Designing a minibinder against a polymerase beta nucleotidyltransferase domain protein

The target was the polymerase beta nucleotidyltransferase domain-containing protein from Candidatus Aerophobetes.

Target sequence: MERPSLNIYDREKRQSRMPIRKELKRYDLQFVREKLSPFFTKSRVILAYLFGSQVKGEIGPMSDIDIAVLWNKDEKEKLKKSLLLQSQIKERLCAEYIEVGSLNDQTLSFCYNVIKDGICIFGKEKDRVEYETSILNEYLDFSYLAEEYNRAFSQAIRKEK

Starting binder sequence: MSRAARLRRIGLRAIVVAVIQLRYAERAARGDSDADEEDVREVSEFFSEQFRRIFDDYPSVLAEP

Predicted complex (target, then binder):
Amino acid sequence: MERPSLNIYDREKRQSRMPIRKELKRYDLQFVREKLSPFFTKSRVILAYLFGSQVKGEIGPMSDIDIAVLWNKDEKEKLKKSLLLQSQIKERLCAEYIEVGSLNDQTLSFCYNVIKDGICIFGKEKDRVEYETSILNEYLDFSYLAEEYNRAFSQAIRKEK
Amino acid sequence: MSRAARLRRIGLRAIVVAVIQLRYAERAARGDSDADEEDVREVSEFFSEQFRRIFDDYPSVLAEP
Repeated sequence: MERPSLNIYDREKRQSRMPIRKELKRYDLQFVREKLSPFFTKSRVILAYLFGSQVKGEIGPMSDIDIAVLWNKDEKEKLKKSLLLQSQIKERLCAEYIEVGSLNDQTLSFCYNVIKDGICIFGKEKDRVEYETSILNEYLDFSYLAEEYNRAFSQAIRKEK
Repeated sequence: MSRAARLRRIGLRAIVVAVIQLRYAERAARGDSDADEEDVREVSEFFSEQFRRIFDDYPSVLAEP
């Protein structure tokens, strides 16, 4: 009953060995995209990223599936909708260790790490390149300010005076 | 803001756009995207506009007193 349909990777049909093994295995990215896209579309998510241990290949018994979603700027209930998505995805995947967070409410450093190390699993490619360009520009401006202060000092010392 | 800092920022903007474009191309080459012709056109227009804005800023920095 927990496994009414065949999984393409489950050739042994070990129903008594229960879904713990399947919940702990790294998900196929294509599978995740196909199963989750309807939820992101219905909720009007702009972009969704998979990140954390699933992306880094650090799969273990207690591994979380971490999803970061980007909402429209005008969305007023981002936290509530993110938690609703979390519940829906847990049910769809029969998984207990799902976290869904809003990129709109995170620090710049967090967003940078998600686009650097994560995998975009939902959204239009134009929206993705636009968002990632914006985050990188903003992140580098922040880092540049600190580095420019240090480099201006070094360049002044090296001038021919 | 100094002229040198503004020129460096223009360079950093160009590097960001180039990196994003290369990552987009790599994603497409691996088949990680099911983008159609409209998606490709929209992304190409985005990159073209970004480079145009970056290069339009360059002459104004050089014209500063």

The effect of each change was inferred from modelling, so structures and outcomes alike were computed rather than measured.

Round 1 gave the starting binder, the first baseline, asparagine in place of Arg8 and serine in place of Val43. Arg8, in the first helix, lay against target Tyr144; Val43, in the second, against target Glu125, Lys126 and Val129. Should these changes be adopted, the prediction said, the target would be held far more weakly. No reliable complex emerged. Both new side chains were small and polar, and probably covered less surface.

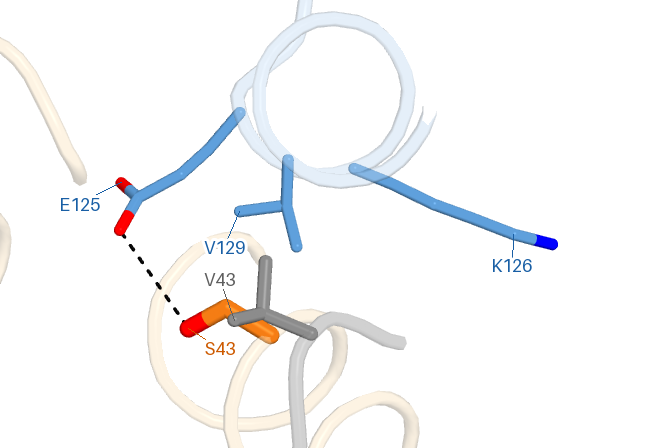
Serine in place of Val43 near target Glu125, Lys126 and Val129, with the old side chain gray, the new one orange and the target's residues blue. Dashes in these pictures mark polar contacts in a single prediction; only those that persist from model to model count as bonds in the text.

Round 2 put glutamine in place of Ile20, which touched target Val129, Glu132 and Leu136, and phenylalanine in place of Glu42, which formed a salt bridge with target Lys124 and met Lys126. With these changes, predicted binding was much poorer, and the binder's position was uncertain. A polar amide on a largely hydrophobic patch, or the missing charge pair, could have been responsible.

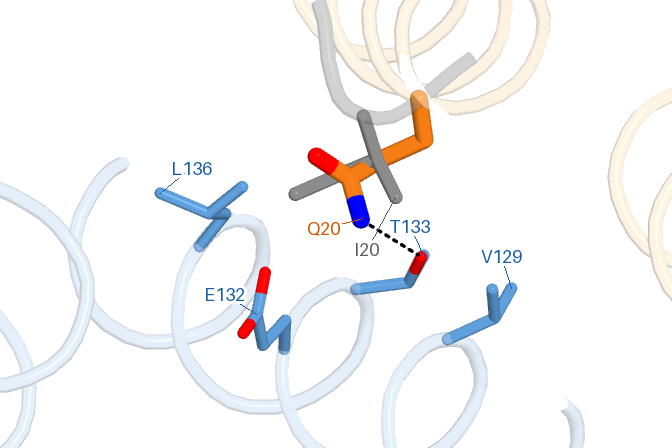
Glutamine in place of Ile20, with target Val129, Glu132, Thr133 and Leu136.

Round 3 tried lysine in place of Val16, which rested on target Thr133 and Leu136, and glutamine in place of Glu42, the partner of target Lys124. Compared with the baseline, this produced far looser predicted binding. Lys16 hydrogen-bonded to target Asn137, touched Leu140 and paired with Asp141, while Gln42 only grazed target Lys126. The binder shifted: Arg8 left target Tyr144 for Asn150 and Phe153, and Arg9 lost target Asp141. The long lysine may have displaced the helix, at a cost its new bonds could not repay.

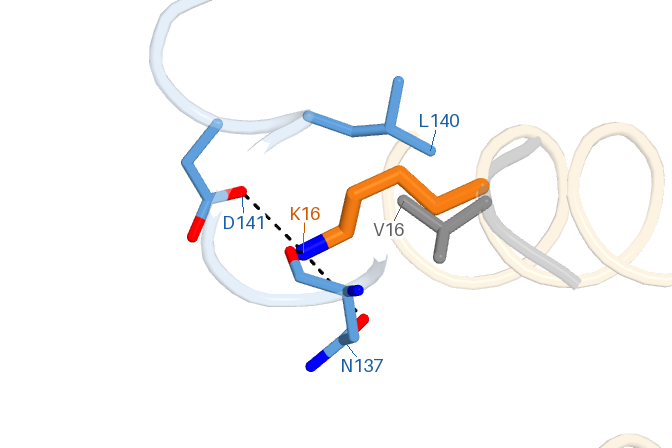
Lysine in place of Val16, with target Asn137, Leu140 and Asp141 and the old binder laid onto the new pose.

Round 4 placed glutamate in place of Arg23, which hydrogen-bonded to the backbone of target Ile115, and methionine in place of Phe46, which covered target Val129, Glu130 and Thr133. The pair made predicted binding much weaker, leaving no dependable structure. Glutamate could not donate that hydrogen bond and methionine lacked a broad ring, so either might have mattered.

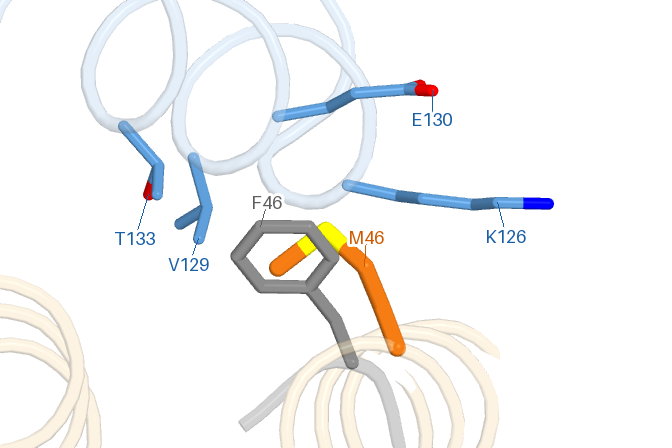
Methionine in place of Phe46, with target Lys126, Val129, Glu130 and Thr133.

Round 5 used methionine in place of Ala5, which brushed target Tyr144 and Glu148, and phenylalanine in place of Arg27. That arginine paired with target Glu125 and hydrogen-bonded to the Cys120 backbone, though it sat near the like charges of target Arg33 and Arg128. The changes seemed strongly unfavorable to predicted binding, and no placement was convincing. Losing the arginine's polar bonds perhaps outweighed any relief from repulsion.

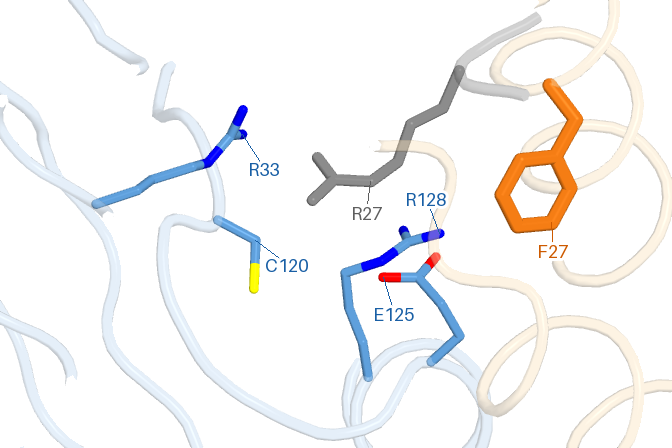
Phenylalanine in place of Arg27, laid onto the earlier pose beside target Arg33, Cys120, Glu125 and Arg128.

Round 6 put glycine in place of Arg13, which lay on target Asn137 and paired with Asp141, and serine in place of Phe47, which touched target Val129. Were these adopted, the target was predicted to be held far more loosely. The complex was poorly defined. Glycine tends to destabilize helices, and serine probably left hydrophobic surface uncovered.

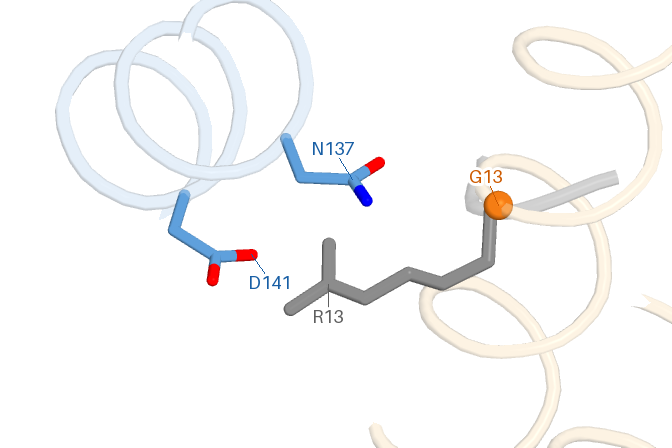
Glycine in place of Arg13, laid onto the earlier pose beside target Asn137 and Asp141.

Round 7 introduced lysine in place of Tyr24, which rested on target Glu125 and Val129, and lysine in place of loop residue Ser33, which also met Glu125. If both were made, binding was expected to be much poorer. No trustworthy arrangement appeared, suggesting that extra positive charge near the target's glutamate could not replace the ring's packing.

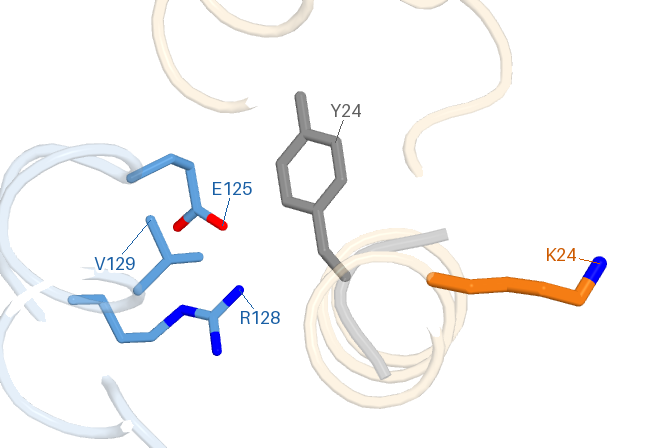
Lysine in place of Tyr24, laid onto the earlier pose beside target Glu125, Arg128 and Val129.

Round 8 tested alanine in place of Arg9 and methionine in place of Arg27, which formed salt bridges with target Asp141 and Glu125, respectively. Against the baseline, this gave far looser predicted binding and no settled position. Removing charge pairs at both ends of the first helix was a plausible cause.

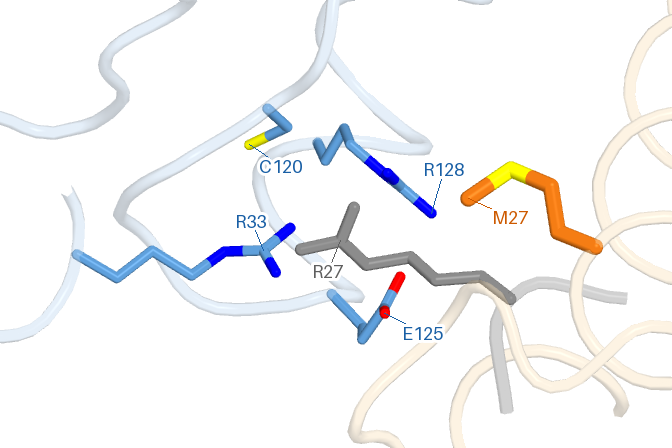
Methionine in place of Arg27, with target Arg33, Cys120, Glu125 and Arg128.

Round 9 brought arginine in place of Glu26, which had no lasting target contact, and threonine in place of Ser33, beside target Glu125. These made predicted binding little different, and the baseline stayed. Arg26 also lacked a steady partner and Thr33 still touched Glu125, which probably explained the result. A new salt bridge between binder Arg23 and target Glu132 brought no clear benefit.

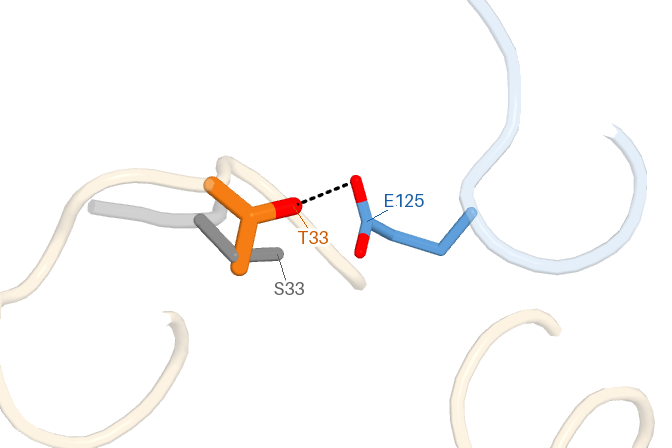
Threonine in place of Ser33, with target Glu125.

Round 10 put glutamate in place of Tyr24, the ring over target Glu125 and Val129, and tyrosine in place of Glu42, the partner of target Lys124. The combination appeared highly unfavorable to predicted binding, with no credible complex. Beyond the lost ring and salt bridge, the new glutamate may have repelled target Glu125.

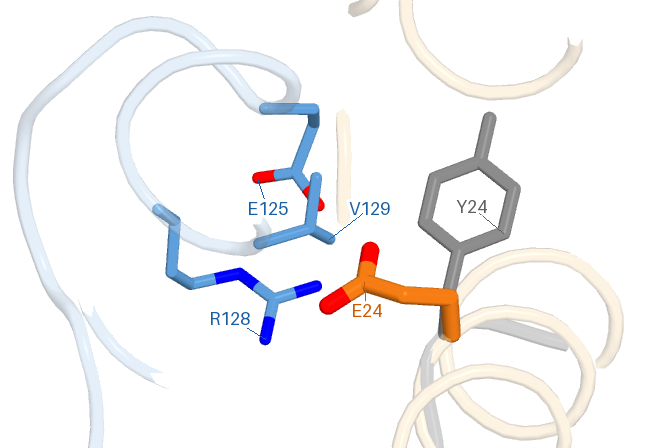
Glutamate in place of Tyr24, laid onto the earlier pose beside target Glu125, Arg128 and Val129.

Round 11 combined serine in place of Arg13, which contacted target Asn137 and Asp141, with valine in place of Ile20, which contacted target Val129, Glu132 and Leu136. Should they be adopted, the target was expected to be held about equally tightly, so the baseline remained. Ser13 only skimmed Asn137, Val20 sat on target Val129 and Thr133, and binder Val16 reached Asn137. The Arg13 salt bridge was apparently dispensable here, or the valine offset its loss.

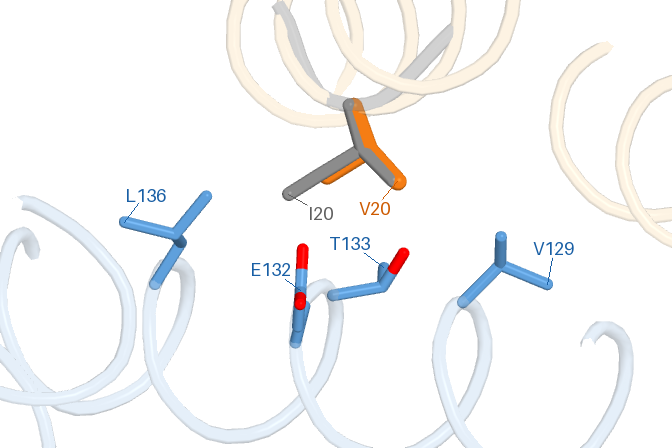
Valine in place of Ile20, with target Val129, Glu132, Thr133 and Leu136.

Round 12 tried phenylalanine in place of Arg13, beside target Asn137 and Asp141, and methionine in place of Arg23, bonded to the target's Ile115 backbone. With both made, predicted binding was far poorer and the binder could not be placed reliably. Neither nonpolar side chain seemed suited to these polar partners.

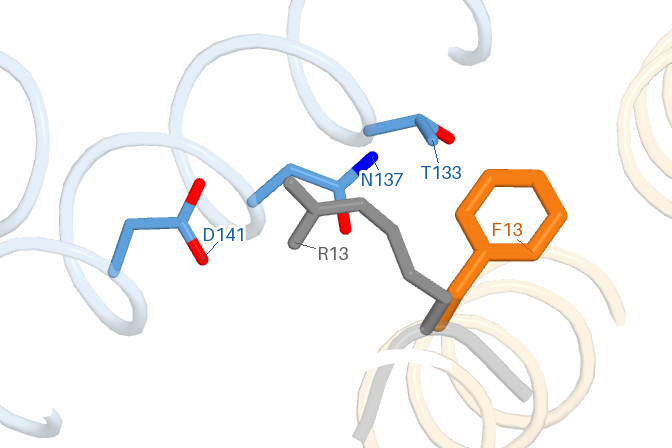
Phenylalanine in place of Arg13, laid onto the earlier pose beside target Thr133, Asn137 and Asp141.

Round 13 again put serine in place of Arg13, the neighbor of target Asn137 and Asp141, now with leucine in place of Gln50, which lightly touched target Thr133. Relative to the baseline, this produced much looser predicted binding and no dependable complex. Since Ser13 had been tolerated in round 11, either Leu50 was harmful or the serine had needed Val20. The contacts did not settle which.

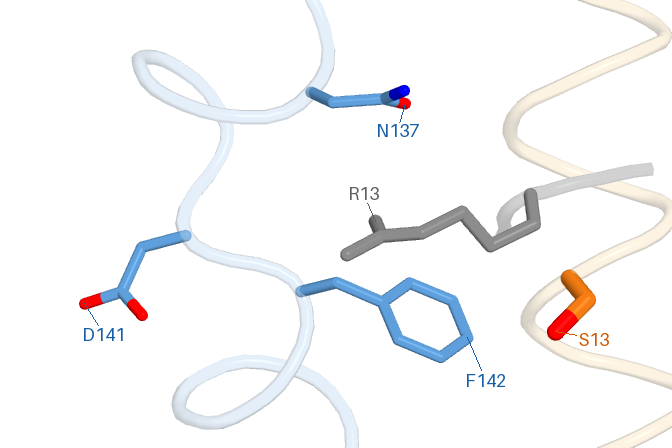
Serine in place of Arg13, with target Asn137, Asp141 and Phe142.

Round 14 used lysine in place of Arg13, paired with target Asp141, and histidine in place of Arg23, bonded to target Ile115. They made predicted binding far weaker, with the arrangement unresolved. Lysine kept the charge, so suspicion fell on histidine's shorter reach. Every pair that replaced Arg23 had fared badly, though none isolated it.

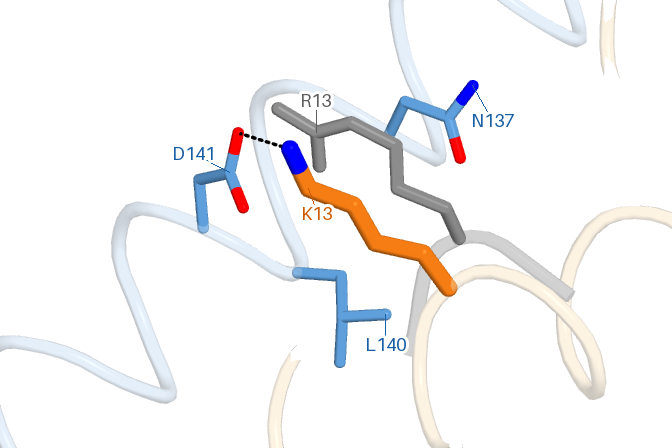
Lysine in place of Arg13, with target Asn137, Leu140 and Asp141.

Round 15 put asparagine in place of Leu12, which had no consistent target contact, and tryptophan in place of Phe46, over target Val129, Glu130 and Thr133. These seemed favorable to predicted binding, and the variant became the baseline. Asn12 reached target Leu140, while Trp46 kept the old contacts and added target Lys126. The larger ring probably covered more of the target's helix, but either change could have contributed.

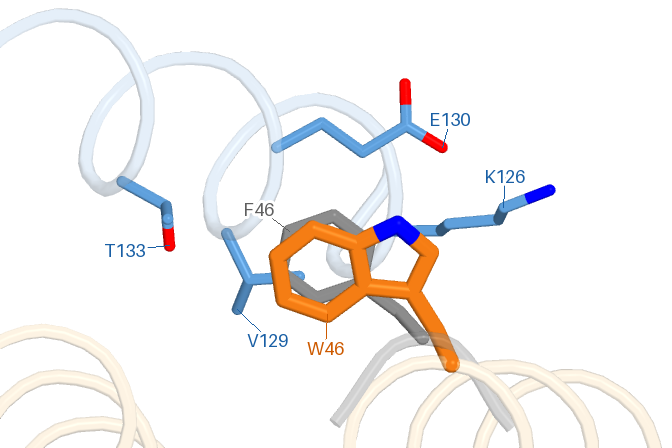
Tryptophan in place of Phe46, with target Lys126, Val129, Glu130 and Thr133.

Round 16 gave this baseline lysine in place of Arg8, against target Tyr144, and methionine in place of Arg27, bonded to target Glu125 and the Cys120 backbone. Were they adopted, the modelled hold on the target would be far weaker. No reliable structure resulted. The recurring trouble when Arg27 was replaced suggested its polar bonds mattered, although lysine might also have suited Tyr144 less than arginine's flat tip.

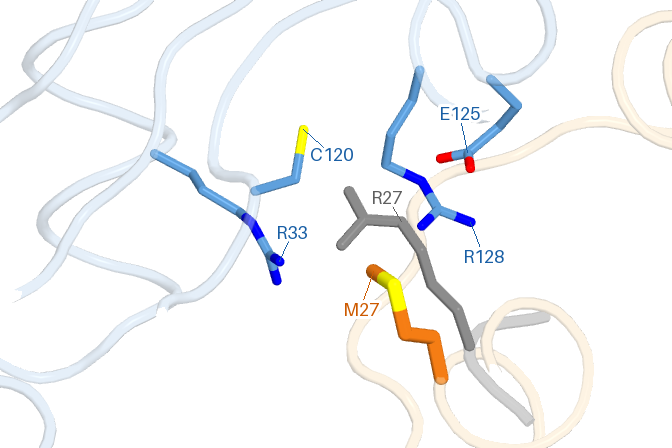
Methionine in place of Arg27, with target Arg33, Cys120, Glu125 and Arg128.

Round 17 tested proline in place of Met1, which had no regular target contact, and asparagine in place of loop residue Asp32, which grazed target Arg33. If these were made, binding was expected to be poorer, so the baseline stood. Pro1 found no steady partner, and Asn32 just brushed target Arg26 and Arg33. The contacts explained little, though losing a negative charge near arginines may have hurt.

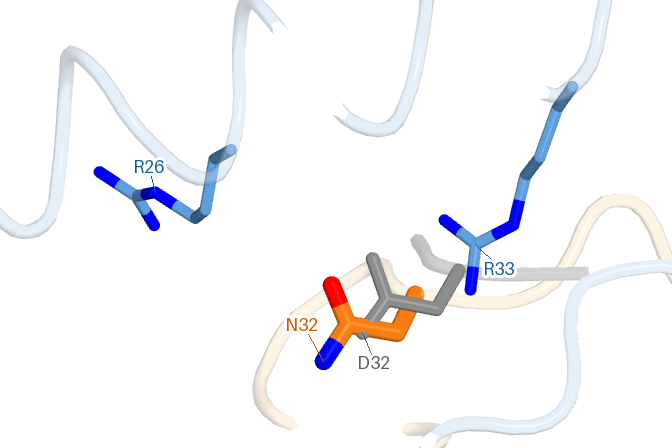
Asparagine in place of Asp32, with target Arg26 and Arg33.

Round 18 paired valine in place of Ile20, on target Val129, Glu132 and Leu136, with alanine in place of Ser33, on target Glu125. Compared with the baseline, this produced tighter predicted binding, and both changes were carried forward. Val20 settled on target Val129 and Thr133, and Ala33 kept Glu125. Binder Asp32 gained a salt bridge with target Arg33, and binder Arg27 leaned on target Arg128. Smaller side chains perhaps allowed closer seating, but valine had brought no net gain with its round 11 partner and could not take sole credit.

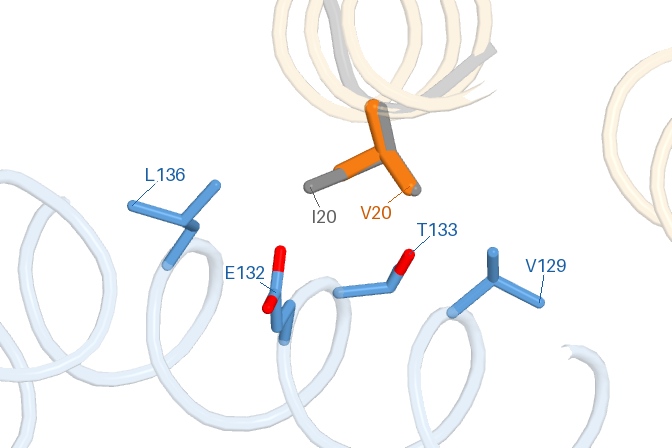
Valine in place of Ile20, with target Val129, Glu132, Thr133 and Leu136.

Round 19 put alanine in place of Val16, on target Thr133 and Leu136, and leucine in place of Ala33, on target Glu125. The pair made predicted binding stronger and was kept. Ala16 touched target Leu136 and Asn137, and Leu33 stayed on Glu125. Binder Asn12 gained a hydrogen bond to target Asp141, while binder Ile15 and Val19 reached target Leu140 and Leu136, respectively. Salt bridges from binder Arg13 to Asp141 and from binder Arg23 to target Glu132 disappeared. Alanine may have let the helix sit closer, consistent with the shift seen with lysine, though leucine could also have helped.

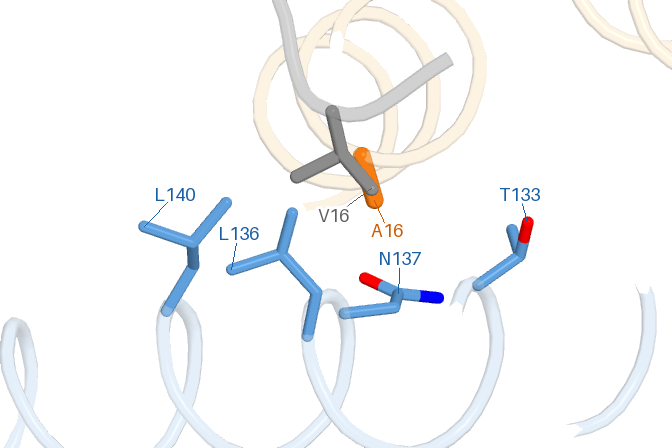
Alanine in place of Val16, with target Thr133, Leu136, Asn137 and Leu140.

This design, carrying Asn12, Ala16, Val20, Leu33 and Trp46, was the best overall. It was predicted to bind far better than the start, with a confidently modelled interface.

Final binder sequence: MSRAARLRRIGNRAIAVAVVQLRYAERAARGDLDADEEDVREVSEWFSEQFRRIFDDYPSVLAEP

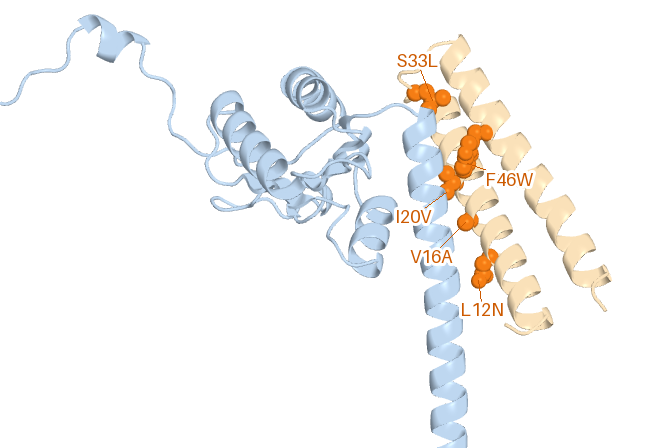
The final complex, with the target pale blue, the binder pale orange and side chains that differ from the start as orange spheres.

The predictions favored close packing along the target's helical surface from Glu125 to Tyr144. On the binder, that meant small nonpolar side chains at 16 and 20, flanked by Ile15 and Val19 over target Leu140 and Leu136. Around target Val129, they favored Tyr24, Val43, Phe47 and a large aromatic ring at 46, with binder Leu33 against target Glu125.

Polar anchors framed this packing: binder Arg9 and Asn12 at target Asp141, binder Arg8 on target Tyr144, binder Arg23 at the target's Ile115 backbone, and binder Arg27 at target Glu125. Because changes always came in pairs, each individual role remained an inference. Still, the predictions argued against replacing those arginines, removing the binder's acids at 32 or 42, putting charge at 16 or 24, or making 20, 43 or 47 polar. They did not favor extra salt bridges at the expense of a close fit.